The surface that the binder covers combines β-strands, neighbouring loops and helices, and it offers nonpolar patches, charged side chains and strand backbone open to pairing. It belongs to a PqqD family peptide modification chaperone from an Actinomycetota bacterium. The binder is a nanobody, a single antibody domain that makes most of its contacts through three loops, CDR1 to CDR3. All structures and binding effects described here are computed estimates, and only experiments could confirm them. Residues are numbered sequentially along each chain shown.

Target sequence: MRIRSSGVTWREVDGEIVALNLESSSYFATNATGARLWAPLVAGCERADLIELLVATYGIATSTAASDVDRFLGSLRSNGLLDD

Starting nanobody: QVQLQESGGGLVQAGGSLRLSCAASGRTGSIVMMGWYRQAPGKERELVATIVLGDLEIYADSVRGRFTIARDNAKNTVYLQMNSLNPEDTAVYYCNAGRRGSDWGDVPQYWGQGTQVTVSS

Folding the sequences together gives this model.
Amino acid sequence: MRIRSSGVTWREVDGEIVALNLESSSYFATNATGARLWAPLVAGCERADLIELLVATYGIATSTAASDVDRFLGSLRSNGLLDD
Amino acid sequence: QVQLQESGGGLVQAGGSLRLSCAASGRTGSIVMMGWYRQAPGKERELVATIVLGDLEIYADSVRGRFTIARDNAKNTVYLQMNSLNPEDTAVYYCNAGRRGSDWGDVPQYWGQGTQVTVSS
Repeated sequence: MRIRSSGVTWREVDGEIVALNLESSSYFATNATGARLWAPLVAGCERADLIELLVATYGIATSTAASDVDRFLGSLRSNGLLDD
Repeated sequence: QVQLQESGGGLVQAGGSLRLSCAASGRTGSIVMMGWYRQAPGKERELVATIVLGDLEIYADSVRGRFTIARDNAKNTVYLQMNSLNPEDTAVYYCNAGRRGSDWGDVPQYWGQGTQVTVSS
């Protein structure tokens, strides 16, 4: 899985991401947690990598991290930002 | 709610210049981008230029080098300087703005009513 390499542009400011899908003209923003997930997705990663990152970073239960990751990935897909 | 008011459109000869303005009012405190889209008769609306967080400028290929977007955050106003205009730039130009939501997700977008730009040969 990765953030699309074409048709998407984004910027990080103050620890948050704002992204534009150039094809749909839709905008997407993250909070600080979403920005932490964004960098691995730019490089390409698996769902499990993101879950492990949230557990390691925030000390939350794996089931909570999985729910948050799935909600985040679902939001990226609905905005056309994810290439998987 | 964000209200957007465009101005500066009009008729101009090919090779000429125009400057569009768009002022935002209402709940402007979380605007994370402002931009310009255009729609020519019989065509779909397309991005012209957008500015994200005050310093990331994104241009359509057809206008790069001719148009410049700038934002005055103090006035919640975005400008589009359009130089070297040609008849293919003729369209209704719409301002838009997006406010950051409560968490991650879609950025709700608001639109102006549009201003006509007509470039004669």

In the modelled starting complex, CDR3 lies along the target strand containing Tyr27 and Ala29. Binder Val107 and Gly105 pair with these two residues, backbone to backbone, and binder Trp104 reaches the helix residues Arg71 and Phe72. CDR1 and CDR2 cover the strands around target Arg11 and Val18. Binder Asp55 forms a salt bridge with target Arg11, and binder Arg100 forms one with target Glu16.

The first mutant carries D106P in CDR3. Asp106 hydrogen-bonds to target Asn79. The substitution is predicted to be beneficial, and the mutant becomes the parent. Pro106 gives up the hydrogen bond and packs against target Phe28, while Trp104 shifts its packing from Phe28 to Ser75. A nonpolar ring probably suits the aromatic Phe28 better than a charged side chain does.

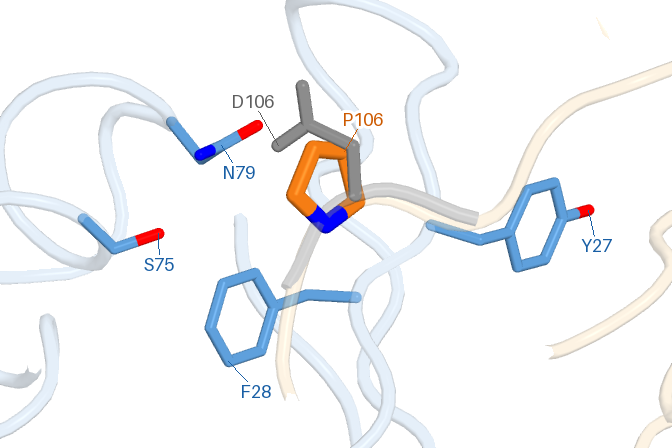
Close-up of D106P, with the old side chain in gray, the new one in orange and target residues, including Phe28 and Asn79, in blue. In every panel, a dashed line is a polar contact in that particular model; the text goes by what most predictions agree on, which may be fewer bonds.

V32T alters CDR1, where Val32 packs against target Val18. Predicted affinity decreases, and the parent is kept. Thr32 has no steady contact with the target. Since threonine is close to valine in size, its added polarity is the likelier problem beside a nonpolar partner.

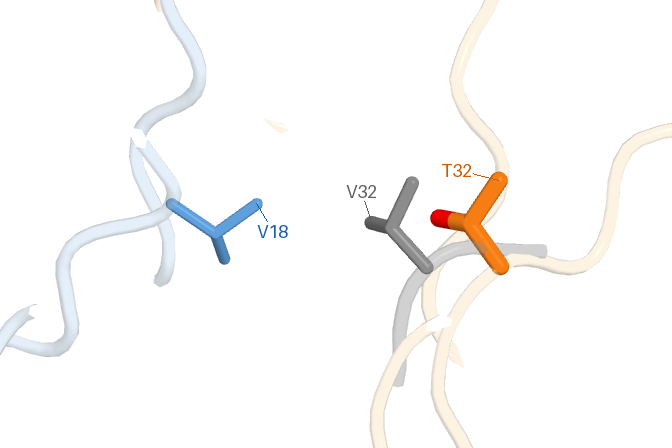
Close-up of V32T beside target Val18.

The next mutant combines L53Y in CDR2 with G105F in CDR3. Leu53 packs against target Val13, and Gly105 makes the backbone pairing with Ala29. The double mutant is much less likely to bind, by the model, so the parent stays. The prediction does not settle on a reliable complex, which leaves no new contacts to interpret. A bulky side chain at 105 may disturb the pairing, but the two substitutions cannot be separated.

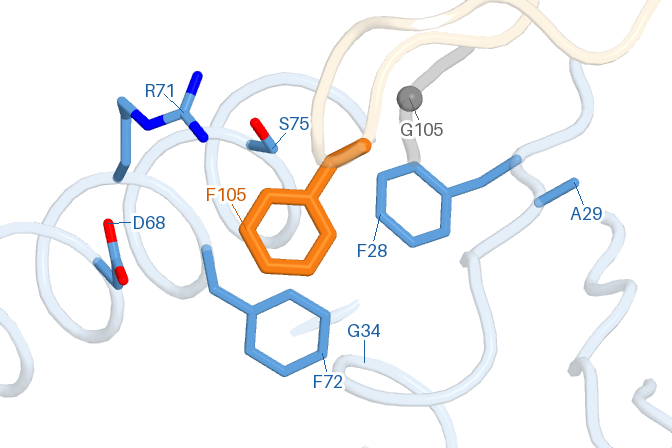
Close-up of G105F, with target residues including Phe28, Ala29 and Phe72.

W104I replaces the large aromatic residue of CDR3 that packs on target Thr30, Arg71, Phe72 and Ser75. It is predicted to be deleterious, and the parent is retained. Ile104 still meets Thr30 and Phe72 and adds Phe28 and Asn31, but it loses Arg71 and Ser75. The hydrogen bond from binder Asp103 to Asn31 also disappears. Isoleucine is smaller and not aromatic, which probably makes it a weaker partner for this mixed surface.

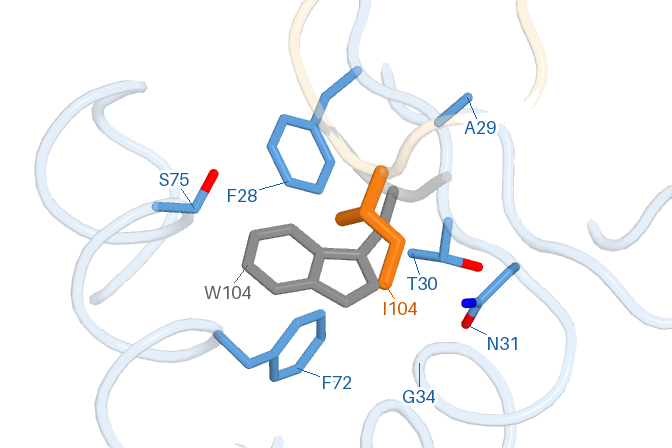
Close-up of W104I, with target residues including Phe28, Thr30, Asn31 and Phe72.

V32Y returns to the CDR1 valine that packs on target Val18. The mutant is less likely to bind, by the model, and does not replace the parent. Tyr32 keeps the Val18 contact, and Trp104 gains one with Asn31, while binder Ile58 loses Leu20. These small shifts do not clearly explain the result, though tyrosine's extra bulk may fit poorly here.

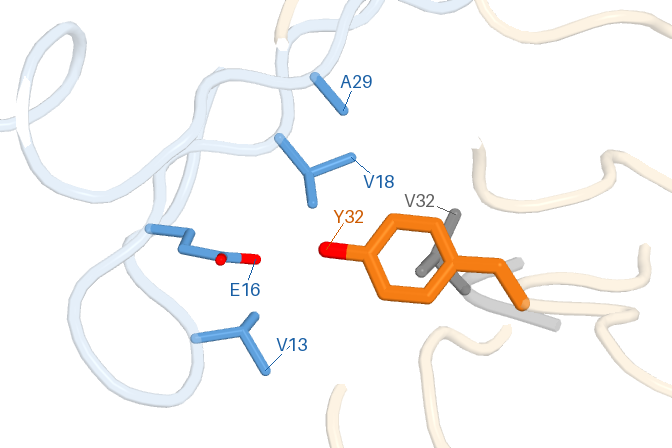
Close-up of V32Y, with target residues including Val13, Glu16 and Val18.

R100D and P106H come together in CDR3. Arg100 forms the salt bridge with target Glu16 and also hydrogen-bonds to the backbone of Thr30; Pro106 packs on Phe28. Predicted affinity decreases sharply, and the parent is unchanged. No trustworthy complex emerges. R100D would set a negative charge near the negative Glu16, a plausible cause, but the share owed to P106H is unknown.

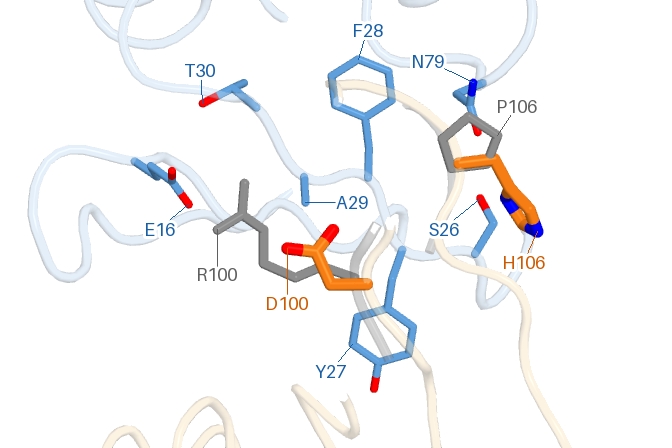
Close-up of R100D and P106H, with target residues including Glu16, Phe28, Thr30 and Asn79.

V107P changes the CDR3 residue that pairs with the backbone of target Tyr27 and packs on Tyr27, Phe28 and Ala29. The substitution is predicted to be strongly deleterious, so the parent stands. The modelled complex is again too uncertain to read. Proline lacks the backbone N–H of other residues, so it is probably ill suited to a position that pairs through its backbone.

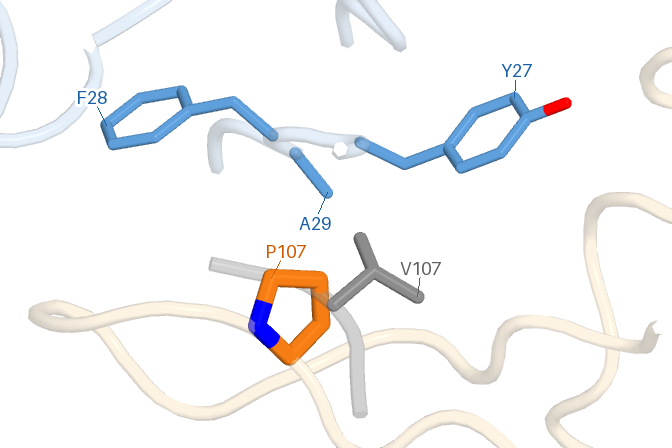
V107P laid onto the pose of the earlier design, near target Tyr27, Phe28 and Ala29.

M33F exchanges one large nonpolar CDR1 residue for another; Met33 packs on target Tyr27. The substitution is predicted to be neutral, and the parent is kept. Phe33 also packs on Tyr27, so either nonpolar side chain appears to serve.

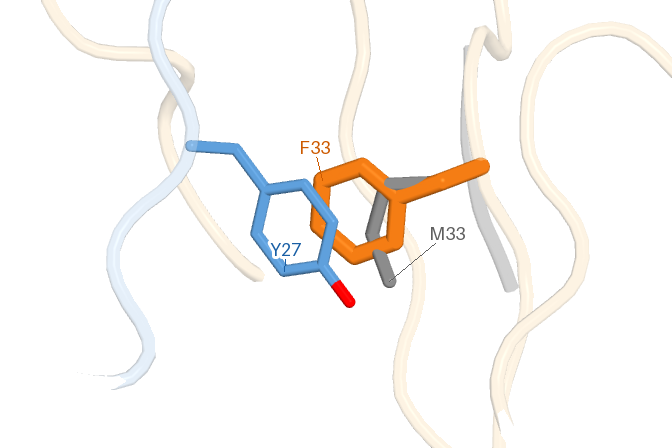
Close-up of M33F beside target Tyr27.

L56A shortens a CDR2 side chain that packs on target Arg11. Predicted affinity increases, and this mutant becomes the parent. Ala56 still touches Arg11. Around it, binder Val52 gains packing on Arg11, Leu53 gains Glu16, and the backbone of Glu57 hydrogen-bonds to Arg11. Ile58 loses Leu20, and Asp103 loses its hydrogen bond to Asn31. Leucine's nonpolar bulk probably adds little beside a charged arginine.

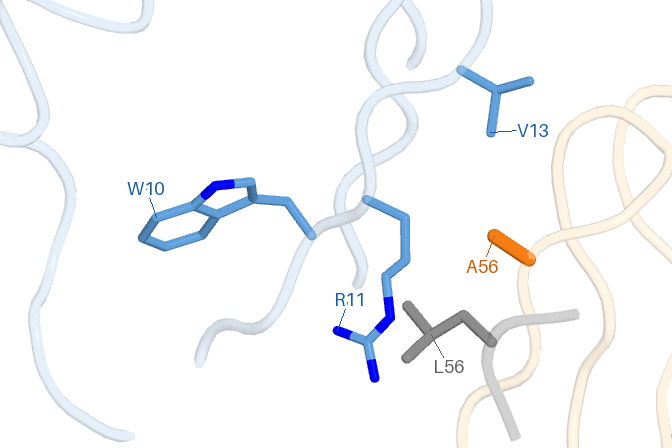
Close-up of L56A, with target Trp10, Arg11 and Val13.

Q109E sits at the end of CDR3, where the Gln109 side chain hydrogen-bonds to the backbone of target Ser25 and packs on Tyr27. The mutant is far less likely to bind, by the model, and the parent remains. Glu109 still packs on Tyr27 but loses the hydrogen bond, and binder Tyr37 no longer packs on Ser25. The two side chains are similar in size, so the new negative charge is the likely culprit.

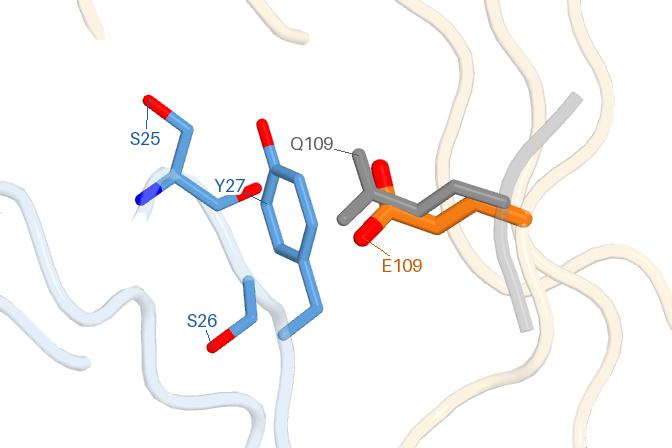
Close-up of Q109E, with target Ser25, Ser26 and Tyr27.

I58V in CDR2 is joined by P106T in CDR3. Ile58 packs on target Thr9 and Arg11, and Pro106 on Phe28. Together they are predicted to be deleterious, and the parent does not change. Val58 makes only slight contact with Thr9 and Arg11, while Thr106 hydrogen-bonds to Asn79. Binder Thr50 also stops packing on Tyr27. Valine's smaller side chain may account for part of the loss, but the pair leaves each contribution unresolved.

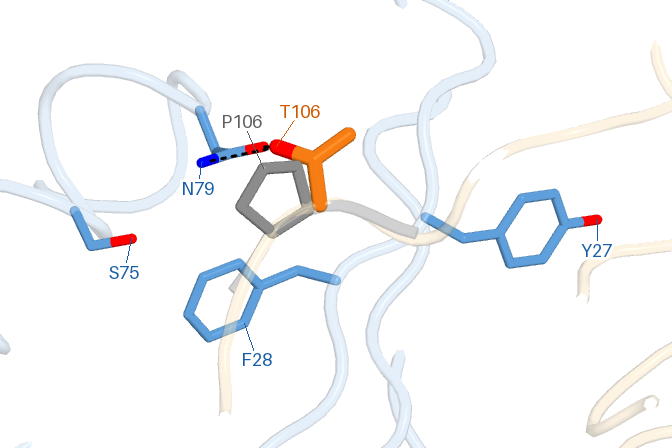
Close-up of P106T, with target Tyr27, Phe28, Ser75 and Asn79.

The next mutant carries M33V, G54Y and W104Y, one substitution in each CDR. Met33 packs on target Tyr27, Gly54 has no steady contact, and Trp104 packs on Thr30, Arg71, Phe72 and Ser75. The combination is predicted to be beneficial and becomes the parent. Val33 keeps Tyr27, and Tyr54 still lacks a steady partner. Tyr104 retains the packing of Trp104, adds Asn31 and hydrogen-bonds to Arg71. Tyrosine's mix of aromatic and polar character plausibly suits this site, although the gain cannot be assigned to one substitution.

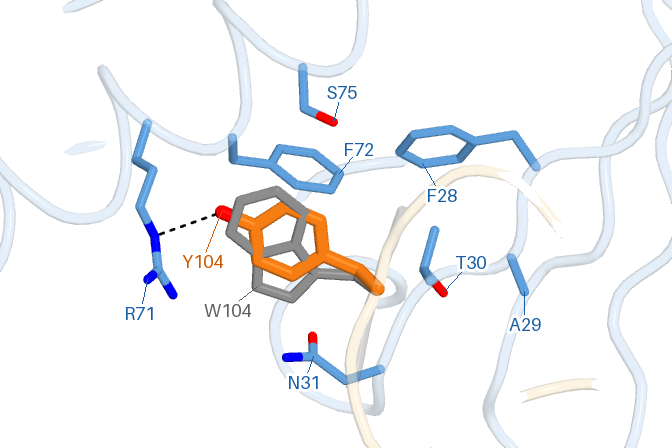
Close-up of W104Y, with target residues including Thr30, Asn31, Arg71 and Phe72.

T50Q, Y104N and G105D are combined next. Thr50 hydrogen-bonds to and packs on target Tyr27, Tyr104 covers the helix residues, and Gly105 pairs with Ala29. Predicted affinity falls steeply, and the parent is retained. The model gives no dependable arrangement of the chains. Asparagine removes the aromatic ring at 104, a likely contributor, but the effects of the three changes remain entangled.

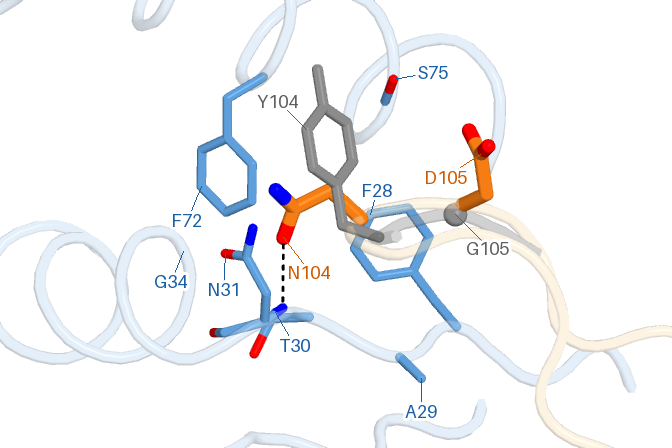
Close-up of Y104N and G105D, with target residues including Phe28, Ala29, Asn31 and Phe72.

V52I, P106T and V107P form another triple mutant. Val52 packs on target Arg11, Val13 and Val18, Pro106 on Phe28 and Asn79, and Val107 makes the backbone pairing with Tyr27. The mutant is much less likely to bind, by the model, and the parent stays in place. Its complex cannot be read with confidence. V107P is strongly deleterious by itself in an earlier parent, so it may dominate here; the other two remain unjudged.

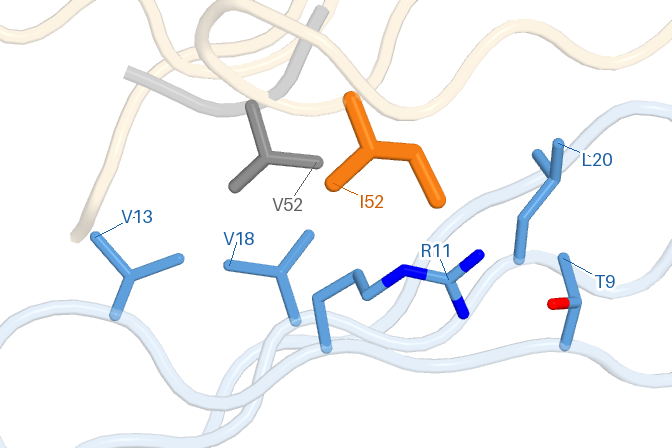
Close-up of V52I, with target residues including Arg11, Val13 and Val18.

L53G and A56Y both alter CDR2. Leu53 packs on target Val13, and Ala56 on Arg11. This pair is predicted to be beneficial, and the mutant becomes the parent. Gly53 retains only a slight contact with Val13. Tyr56 packs on Thr9, Trp10 and Arg11 and hydrogen-bonds to Thr9, while binder Tyr54 now packs on and hydrogen-bonds to Asp14. The backbone hydrogen bond from Glu57 to Arg11 is lost. Tyrosine can combine packing with polar contact, which probably helps on this mixed surface, but the share due to L53G is unknown.

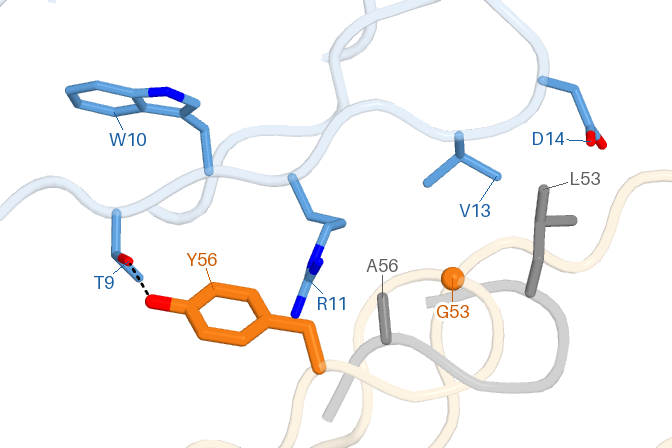
Close-up of L53G and A56Y, with target residues including Thr9, Trp10, Arg11 and Val13.

V107P appears again, alone, in this new parent, where Val107 still pairs with the backbone of target Tyr27 and packs on Tyr27, Phe28 and Ala29. A large decrease in affinity is predicted, and the parent is kept. This time the contacts can be read: Pro107 still packs on Tyr27 and Phe28 but loses the backbone pairing and Ala29. Binder Arg100 gains a salt bridge with Asp14, which evidently does not compensate in the prediction. The lost pairing is the likeliest reason.

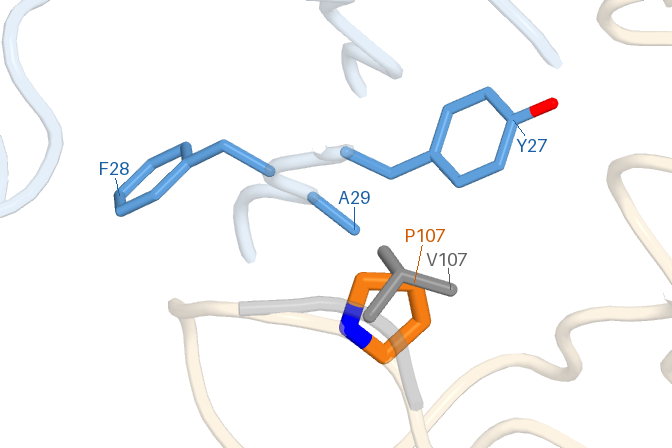
Close-up of V107P in the later parent, with target Tyr27, Phe28 and Ala29.

Y104F removes only the hydroxyl group from the tyrosine that packs on target Phe28, Thr30, Asn31, Arg71, Phe72 and Ser75 and hydrogen-bonds to Arg71. The substitution is predicted to be neutral, and the parent is unchanged. Phe104 keeps all of that packing but loses the hydrogen bond, and Pro106 loses Phe28. The aromatic ring therefore seems to matter more than the hydroxyl.

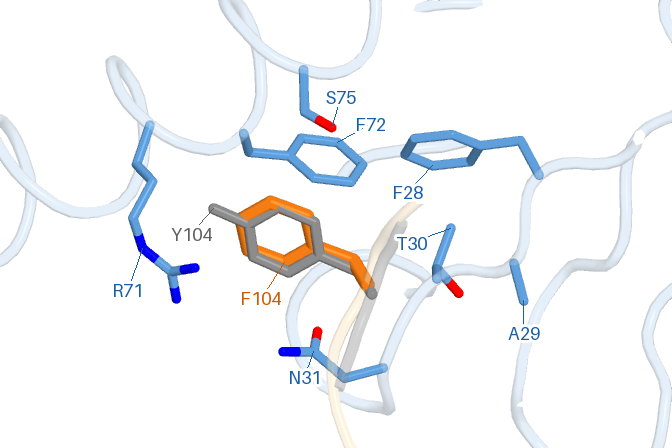
Close-up of Y104F, with target residues including Phe28, Asn31, Arg71 and Phe72.

The best design overall is the mutant that gains L53G and A56Y. Relative to the starting nanobody it carries M33V, L53G, G54Y, L56Y, W104Y and D106P, and its predicted affinity is far higher.

Final nanobody: QVQLQESGGGLVQAGGSLRLSCAASGRTGSIVVMGWYRQAPGKERELVATIVGYDYEIYADSVRGRFTIARDNAKNTVYLQMNSLNPEDTAVYYCNAGRRGSDYGPVPQYWGQGTQVTVSS

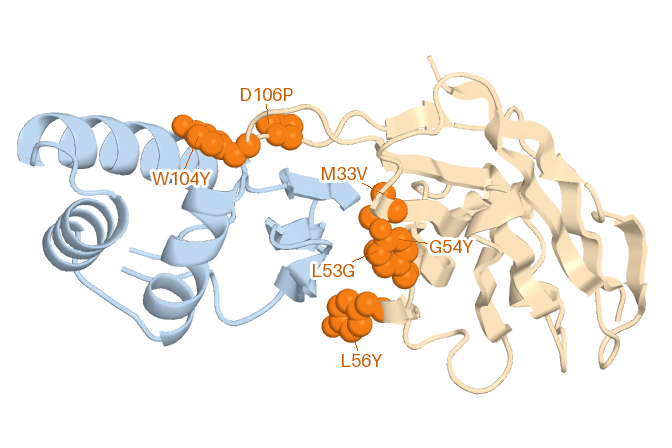
The whole final complex, with the target in pale blue, the binder in pale orange and the side chains that differ from the start as orange spheres.

For this target, the predictions favor a CDR3 that pairs with the strand at Tyr27 and Ala29. Position 107 should keep a residue able to pair through its backbone; proline is strongly disfavored in both parents where it is tested alone. Glycine at 105 is the prudent choice, though its replacements appear only in combinations. Position 109 needs a neutral, hydrogen-bonding glutamine rather than glutamate. Position 104 needs an aromatic ring facing Phe72 and Arg71: tyrosine and phenylalanine score alike, whereas isoleucine loses ground. At 106, proline is preferred to aspartate beside Phe28; threonine and histidine are never isolated.

In CDR1, position 32 favors valine near Val18 over polar threonine or bulky tyrosine, while position 33 accepts either methionine or phenylalanine against Tyr27, and valine is present in the best design. In CDR2, alanine improves on leucine at 56, and tyrosine does well there alongside glycine at 53. Isoleucine at 58 and threonine at 50 are best left in place, on the weaker evidence of combined changes. Charge should complement the target: arginine at 100 faces Glu16, and aspartates at 55 and 103 face Arg11 and Arg71. The aspartates are never varied, and reversing the charge at 100 is tested only together with P106H, so these last preferences rest mainly on the modelled contacts.